The target is an inorganic pyrophosphatase from the Terrabacteria group: MNKRYWNFLNKLINEHPIVIDRPAGSHHPDFDDLVYPLDYGYLEGTYSMDGGGIDIWMGKSNQNTISGVLCIIDLKKSDSEIKIVFSCNDEEIKNLKEFHNSFSQAAIWIENPNL

The starting antibody Fv is: VH: EVQLQQSGAELVKPGASVKLSCTASGFDITDYSMHWVKQRPEQGLEWIGRIIPLRGETKYDPKFQGKATITADTSSNTAYLQLSSLTSEDTAVYYCARGNTMDYWGQGTTLTVSS VL: DIVLTQSQKFMSTSVGDRVSVTCKASQNIIIFLAWYQQKPGQSPKALIYSANIRYSGVPDRFTGSGSGTDFTLTISNVQSEDLAEYFCQQAFASPSTFGGGTKLEIK

In silico complex, binder last:
């Protein structure tokens, strides 16, 4: 495993405030019946190819570290992105995998090797 | 060695403007966010805002909107804080700091606003 | 804005003692809390980030702990040079905010 990638993610999270713009229990803007299972947002001052910030899921566990990343293909948007998964237990990770493997999205999970 | 060298003390009259400087050595400011912090004995430390010099992108505490302007000159490795319409409430020590975690601080610049 | 409260503004101790400086956040900031030391007449010096990670060169008698809303900086084996004011700072959300500070006096 490339420890450099995970060290850079840790630096990224420490260098950027977190903005939660989809609180747990809120509705997805495109699919009204789809509810966000956890707090979801982005790292302020970061950039992805679409001009938005790098996305992050915030779990409720007490791990307090990066659990891993989800690598996502979205056929509706015709894009590919990663989403940081922070402080999630196995049940929360399962829920996020299901969330991102429905409708127009498919995702693979990459666990942080430094757990 | 990382250092942040700030400009010297300022004595200014109410209504004037002042521009404080913070010159970095030992690192490139384009690799970090650069922050400004105000310190008064009774009000403690107050975050003014930050710039991401690579993109020229700023963020301010709402209390300092219209009062403070943060800029950077990447060719001189220097961040600036301009304060306008000075009043006695602006009398303080002003610090620059590196990064969201503020791992290095400048020595501070004392600003005195006096009739 | 996230308010950080350091409930004790002053603490007095003796060389060799153990003291704890507390910081309480008005909302969950997870682990995104830092601690700073400011000696009289000096600028702040970074001690700890991410609640419990010491910066290089910081003596191991400085220990950070806590998560969520309740955080503690513990100074074991207090030395005379630890005479300072100690501040917490949250880096979780904008605007960043600071605690009101705790002044540590050494008898």
């Amino acid at each position: 495993m490339n420890k450099r990638y995970w060290n850079f993610l840790n630096k990224l999270i420490n260098e950027h405030p977190i903005v939660i713009d989809r609180p747990a229990g809120s509705h997805h803007p495109d699919f009204d019946d789809l509810v966000y299972p956890l707090d979801y947002g982005y790292l302020e001052g970061t950039y992805s190819m679409d001009g938005g910030g790098i996305d992050i899921w915030m779990g409720k566990s007490n791990q307090n570290t990066i659990s891993g990343v989800l690598c996502i293909i979205d056929l509706k948007k015709s894009d590919s992105e990663i989403k940081i998964v922070f402080s999630c237990n196995d049940e929360e990770i399962k829920n996020l995998k299901e969330f991102h493997n429905s409708f127009s999205q498919a995702a693979i999970w990459i666990e942080n090797p430094n757990l | 060695e990382v250092q942040l060298q700030q400009s010297g003390a300022e004595l200014v009259k109410p209504g004037a403007s002042v521009k404080l400087s913070c010159t970095a050595s030992g690192f490139d400011i384009t690799d970090y966010s650069m922050h400004w912090v105000k310190q008064r004995p009774e009000q403690g430390l107050e975050w003014i805002g930050r710039i991401i010099p690579l993109r020229g992108e700023t963020k301010y505490d709402p209390k300092f909107q219209g009062k403070a302007t943060i800029t950077a000159d990447t060719s001189s490795n220097t961040a600036y804080l301009q304060l306008s319409s000075l009043t006695s409430e602006d009398t303080a020590v002003y610090y620059c700091a590196r990064g969201n975690t503020m791992d290095y601080w400048g020595q501070g610049t004392t600003l005195t606003v006096s009739s | 804005d996230i308010v950080l409260t350091q409930s004790q503004k002053f603490m007095s101790t003796s060389v060799g003692d153990r003291v704890s400086v507390t910081c309480k956040a008005s909302q969950n900031i997870i682990i995104f809390l830092a601690w700073y030391q400011q000696k009289p007449g000096q600028s702040p010096k970074a001690l700890i980030y991410s609640a419990n990670i010491r910066y290089s060169g910081v003596p191991d008698r400085f220990t950070g702990s806590g998560s969520g809303t309740d955080f503690t900086l513990t100074i074991s084996n207090v030395q005379s040079e630890d005479l300072a004011e100690y501040f917490c700072q949250q880096a979780f959300a904008s605007p960043s905010t600071f605690g009101g500070g705790t002044k540590l006096e050494i008898k």

Residues are numbered sequentially along each chain; binder residues are marked VH or VL, and unmarked ones are the target's. The site includes helical Ile13, Asn14 and Glu15, strand residues Ile18 and Phe86, and loop residues Pro17, Glu44 and Tyr47. All structures and outcomes here are computed, so real binding may differ.

## Variant 1

Q: VL Tyr49 grazes Asn14, while VL Phe92 lies against Ile18 and hydrogen-bonds to it, backbone to backbone. What do VL Tyr49Gln and VL Phe92Ile do?

A: Predicted binding is greatly reduced, and no reliable pose emerges. Either lost ring may have supported the interface.

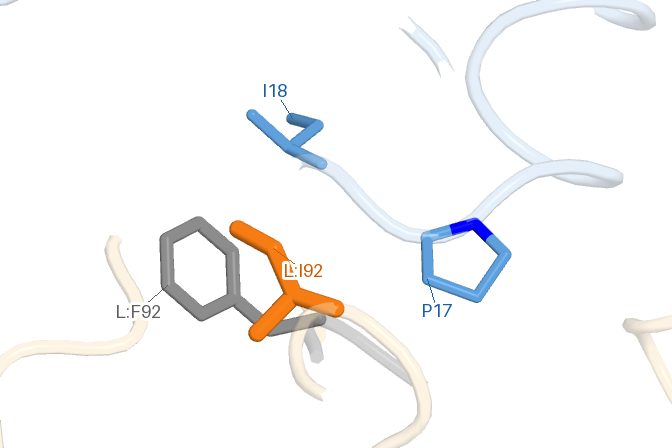
VL Phe92Ile near Pro17 and Ile18, overlaid on the earlier pose, with the old side chain gray, the new orange and target residues blue. Dashes in these pictures mark polar contacts in a single prediction; only those that persist from model to model count as bonds in the text.

## Variant 2

Q: VH Thr101 rests against Asn14, and VL Ile31 against Asn64. How do VH Thr101Val and VL Ile31Leu fare?

A: The modelled interaction gets much weaker, leaving the placement uncertain. One edit removes a hydroxyl and the other moves a branch; either could disturb the fit.

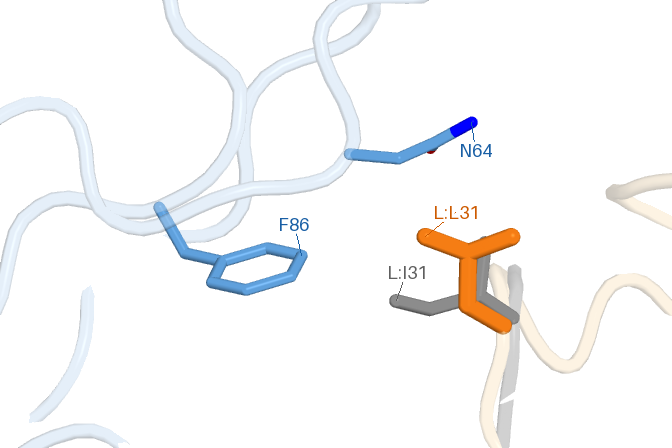
VL Ile31Leu near Asn64 and Phe86, overlaid on the earlier pose.

## Variant 3

Q: VH Gly99 brushes Glu15, and VL Ser94 hydrogen-bonds to Glu44. What follows from VH Gly99Arg with VL Ser94Asp?

A: Predicted binding drops sharply, with no dependable pose. Aspartate may repel Glu44, and arginine may not fit where glycine sits.

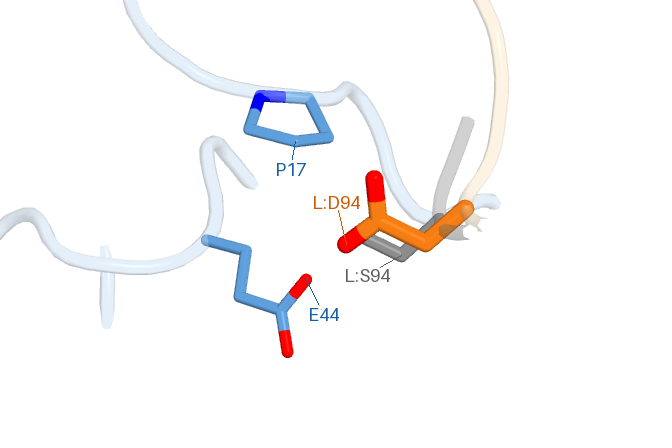
VL Ser94Asp with Pro17 and Glu44.

## Variant 4

Q: VH Ser33 lightly touches Glu15, and VL Ser50 hydrogen-bonds to Asn14. What about VH Ser33Met and VL Ser50Ile?

A: The modelled interaction is far weaker and its geometry unresolved. Both edits put hydrophobic bulk beside polar residues, and isoleucine cannot replace serine's hydrogen bond, which may explain the loss.

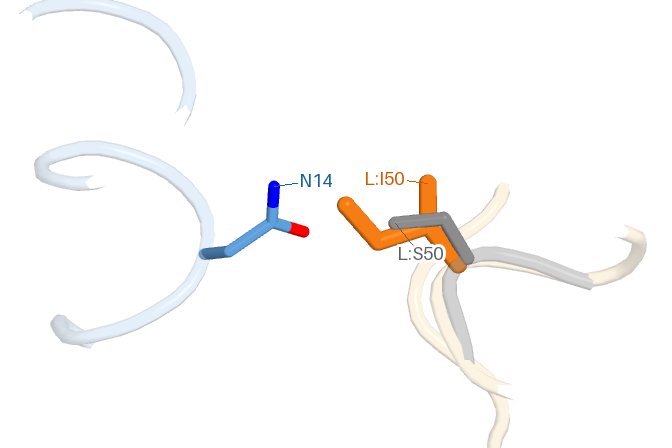
VL Ser50Ile near Asn14, overlaid on the earlier pose.

## Variant 5

Q: VH Asn100 hydrogen-bonds to Asn14's backbone, uses its own backbone to bond to Glu15, and contacts Glu15 and Pro17. VH Thr101 rests against Asn14. What happens with VH Asn100Phe and VH Thr101Val?

A: Predicted binding is improved, and both edits enter the running best. VH Phe100 gives up the Asn14 bond but keeps the Glu15 bond and covers Glu15, His16 and Pro17. VH Val101 only skims Asn14 and Glu15, while VL Ser94 trades its Glu44 bond for contact with Pro17.

Burying the nonpolar ring of Pro17 under a hydrophobic side chain plausibly helps, though neither edit is isolated. Valine's acceptability here shifts suspicion in variant 2 toward VL Ile31Leu.

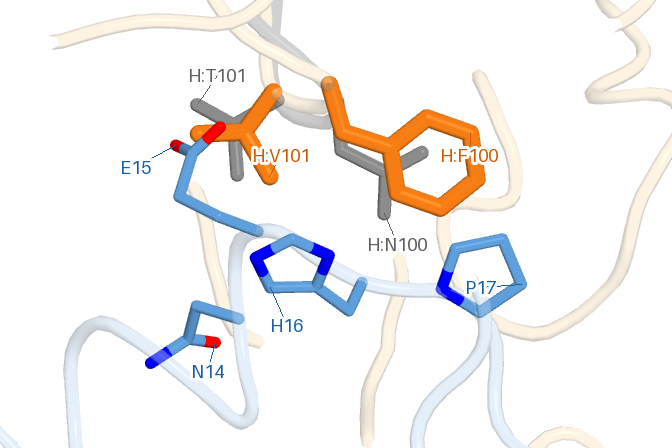
VH Asn100Phe and VH Thr101Val with Asn14, Glu15, His16 and Pro17.

## Variant 6

Q: VH Ile52 sits against Gly45, and VL Ile30 grazes Met58, Asn64 and Phe86. What do VH Ile52Leu and VL Ile30Leu bring?

A: The modelled interaction gets much weaker. VH Leu52 still meets Gly45 and VL Leu30 settles against Phe86, but VL Tyr49 loses contact with Asn14. These modest shifts do not explain so large a drop.

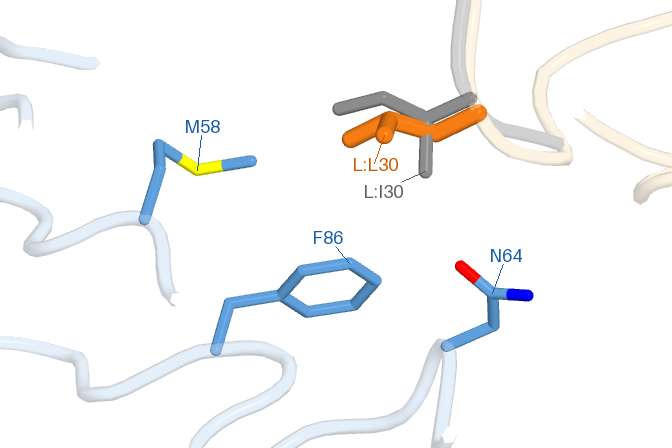
VL Ile30Leu with Met58, Asn64 and Phe86.

## Variant 7

Q: With VH Gly99 brushing Glu15 and VL Phe92 holding Ile18, how do VH Gly99Asp and VL Phe92Leu perform?

A: Predicted binding is heavily reduced, and the pose is unreliable. Any side chain may crowd VH position 99, and leucine may cover Ile18 less well than a flat ring.

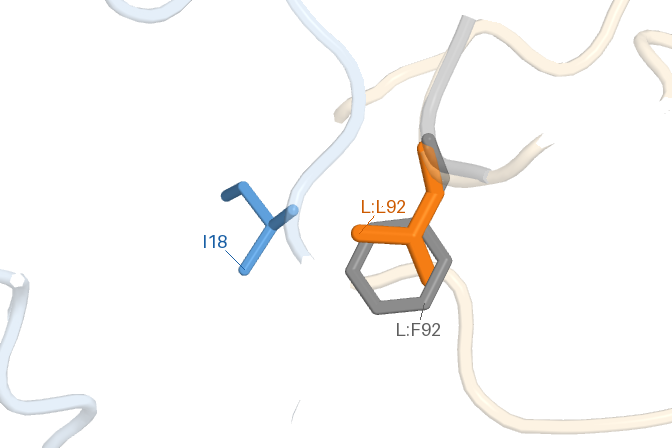
VL Phe92Leu with Ile18.

## Variant 8

Q: Neither VH Leu54 nor VL Asn52 touches the target consistently. What comes of VH Leu54Lys and VL Asn52Ser?

A: The modelled interaction weakens greatly, and no trustworthy pose results. Contacts offer no explanation; an effect on loop shape is possible.

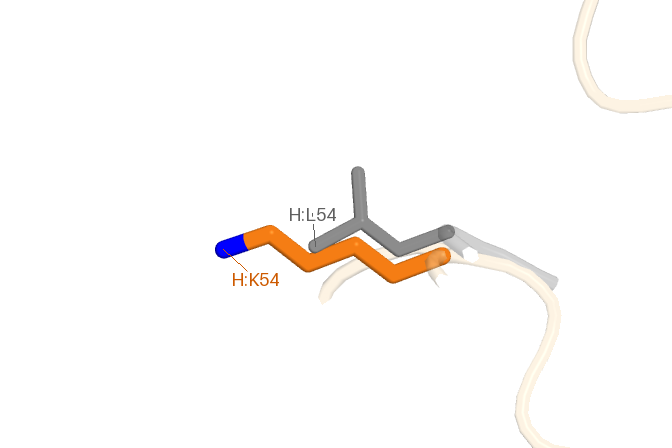
VH Leu54Lys, overlaid on the earlier pose, with no target residue close enough to draw.

## Variant 9

Q: VH Lys59 lies along Glu44, and VL Ser94 meets Pro17. Where do VH Lys59Glu and VL Ser94Ile lead?

A: Predicted binding falls steeply, without a clear pose. The charge reversal probably repels Glu44, and isoleucine may be too bulky beside Pro17.

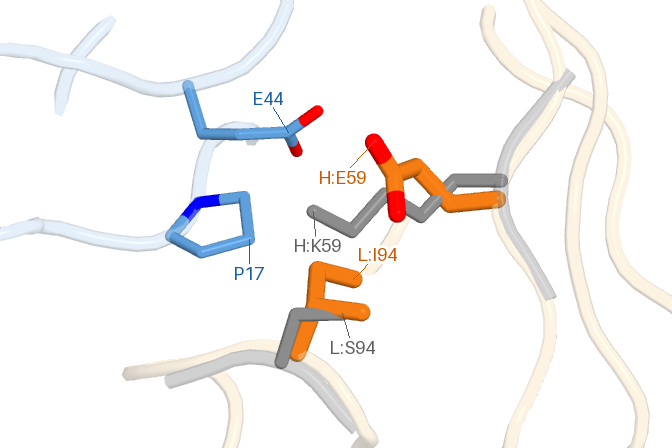
VL Ser94Ile and VH Lys59Glu near Pro17 and Glu44, overlaid on the earlier pose.

## Variant 10

Q: VH Phe100 covers Glu15, His16 and Pro17, while VL Tyr55 has no lasting target contact. What is the effect of VH Phe100Arg and VL Tyr55His?

A: A much weaker modelled interaction follows, with uncertain placement. Even with Glu15 nearby, a charged group may be costly to bury against Pro17.

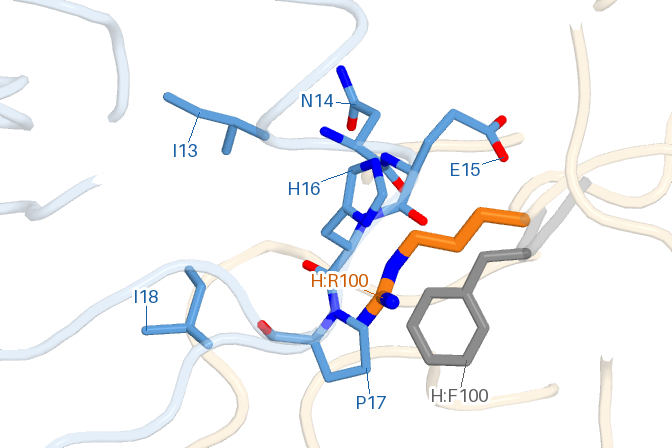
VH Phe100Arg near target residues Ile13 through Ile18, overlaid on the earlier pose.

## Variant 11

Q: VH Phe100 covers the same patch, with its backbone bonded to Glu15, and VL Ser94 touches Pro17. How about VH Phe100Tyr and VL Ser94Thr?

A: Predicted binding is greatly reduced. VH Tyr100 gains a hydrogen bond to Glu44 but loses the Glu15 bond and the His16 contact. VL Thr94 stays against Pro17, and VH Ile52 now reaches Tyr47. The new hydroxyl may pull the ring out of place, though threonine's added methyl could also matter.

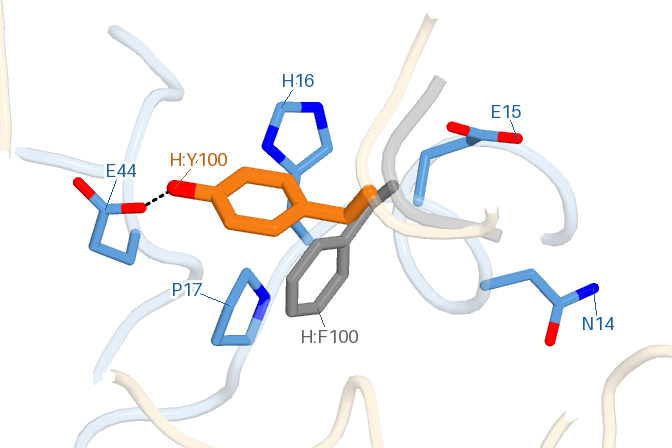
VH Phe100Tyr with Glu15, His16, Pro17 and Glu44.

## Variant 12

Q: VH Phe100 spans Glu15 to Pro17, and VL Ile30 grazes Met58, Asn64 and Phe86. What do VH Phe100Leu and VL Ile30Arg do?

A: The modelled interaction gets stronger, and the running best takes both edits. VH Leu100 preserves phenylalanine's contacts, and the backbone of VH Val101 now also bonds to Glu15. VL Arg30 lies against Met58 and hydrogen-bonds to Gly59's backbone.

Arginine's long stem and polar tip seem suited to that mixed surface, while leucine may let the VH loop settle closer. The credit cannot be divided.

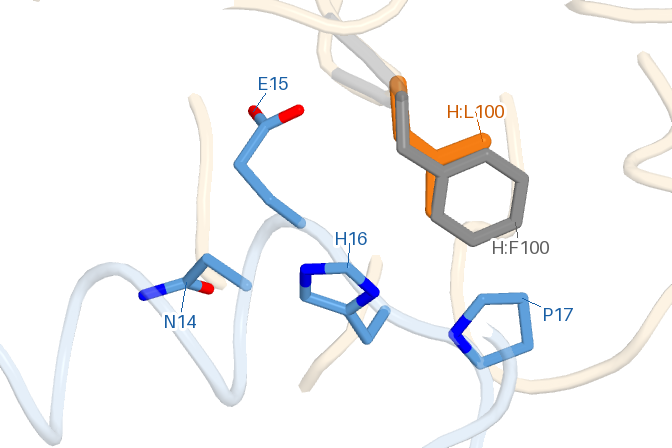
VH Phe100Leu with Asn14, Glu15, His16 and Pro17.

## Variant 13

Q: VL Arg30 engages Met58 and Gly59, and VL Ser50 bonds to Asn14. What results from VL Arg30Glu and VL Ser50Asn?

A: Predicted binding is far lower, with no convincing pose. Glutamate cannot donate arginine's hydrogen bond, and asparagine, though polar, may be too large for serine's spot.

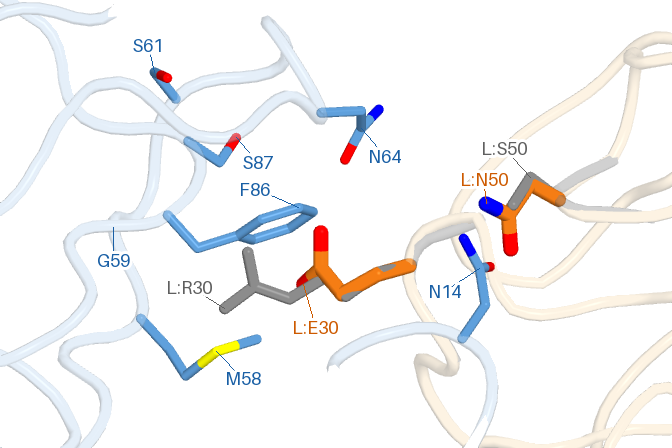
VL Arg30Glu and VL Ser50Asn near Asn14, Met58 and Gly59, overlaid on the earlier pose.

## Variant 14

Q: VH Gly99 borders Glu15, and VL Phe92 rests against Ile18. How does pairing VH Gly99Lys with VL Phe92Val turn out?

A: The modelled interaction gets much weaker, and the pose is unsettled. Both charges have now accompanied losses at VH position 99, suggesting a problem of space or backbone shape. Valine may also leave Ile18 poorly covered.

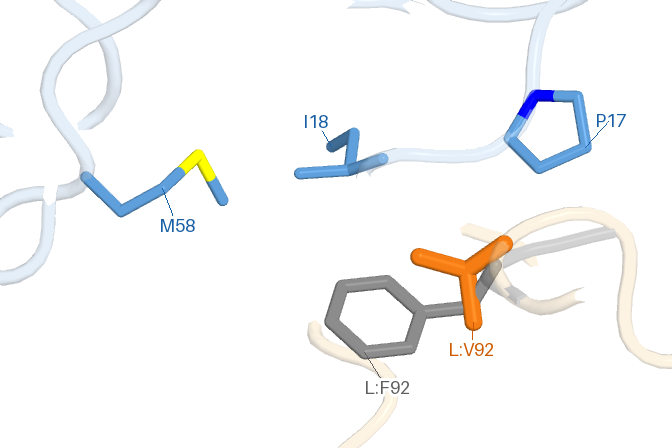
VL Phe92Val near Pro17, Ile18 and Met58, overlaid on the earlier pose.

## Variant 15

Q: VH Ile52 touches Gly45, and VL Tyr55 lacks a steady target partner. What happens with VH Ile52Tyr and VL Tyr55His?

A: Predicted binding is essentially unchanged, so the running best stands. VH Tyr52 keeps Gly45 and also touches and hydrogen-bonds to His16; VL His55 remains unengaged. VL Arg30 gains a salt bridge to Asp39 and a bond to Ser61's backbone, and VL Ser67 meets Asn62, but VH Val101 loses its Glu15 bond.

Gains and losses may cancel. Since VL Tyr55His is tolerated here, VH Phe100Arg looks the likelier culprit in variant 10.

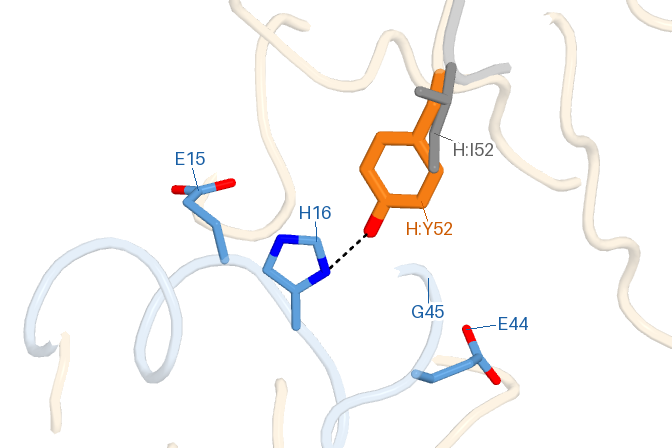
VH Ile52Tyr with Glu15, His16, Glu44 and Gly45.

## Variant 16

Q: VH Arg55 lies against Tyr47, and VH Gly99 brushes Glu15. What do VH Arg55Lys and VH Gly99Asn yield?

A: Predicted binding is reduced. VH Lys55 keeps Tyr47 and VH Asn99 presses against Glu15, but VL Tyr49 loses Asn14. Added bulk at VH position 99 may shift the fit, or lysine may suit the aromatic ring less than arginine's flat tip does.

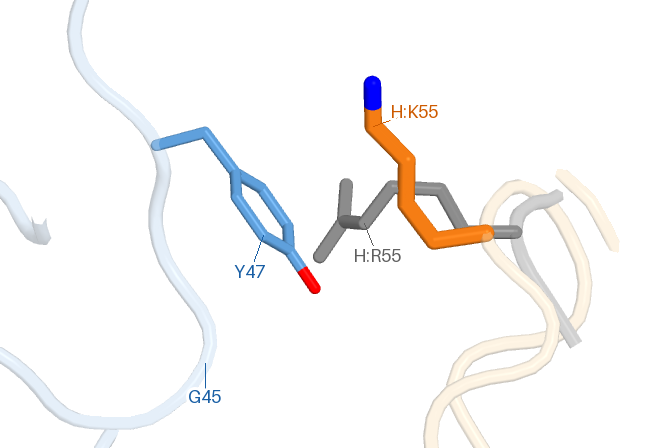
VH Arg55Lys with Gly45 and Tyr47.

## What the target wants

The overall best is variant 12, carrying VH Asn100Leu, VH Thr101Val and VL Ile30Arg relative to the start. Its predicted binding is greatly improved, and its interface is modelled with confidence.

Its sequence is: VH: EVQLQQSGAELVKPGASVKLSCTASGFDITDYSMHWVKQRPEQGLEWIGRIIPLRGETKYDPKFQGKATITADTSSNTAYLQLSSLTSEDTAVYYCARGLVMDYWGQGTTLTVSS VL: DIVLTQSQKFMSTSVGDRVSVTCKASQNIRIFLAWYQQKPGQSPKALIYSANIRYSGVPDRFTGSGSGTDFTLTISNVQSEDLAEYFCQQAFASPSTFGGGTKLEIK

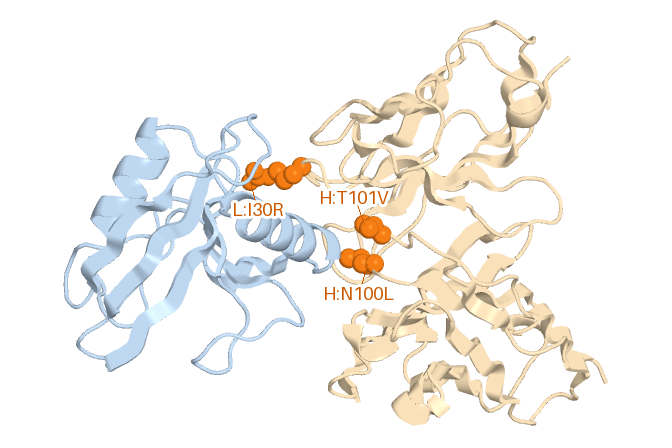
The final complex, target pale blue and binder pale orange, with side chains that differ from the start as orange spheres.

The predictions favor a hydrophobic side chain, leucine or phenylalanine, at VH position 100 over Glu15, His16 and Pro17, with the backbone there and at VH Val101 bonding to Glu15. They favor arginine at VL position 30, reaching Met58 and Gly59, and retention of VL Phe92 against Ile18.

Around these, the best model keeps VL Phe32 against Ile13, Ile18 and Phe86, VL Ile31 against Asn64, and VL Tyr49 beside Asn14. Positive VH Arg50 and VH Lys59 face Glu44, while VH Arg55 and VH Glu57 engage Tyr47.

The predictions disfavor enlarging VH Gly99, VL Ser50 or VL Ser94, adding acids near Glu44, and placing arginine or tyrosine at VH position 100. Because every variant pairs two edits, these preferences for individual positions remain inferences.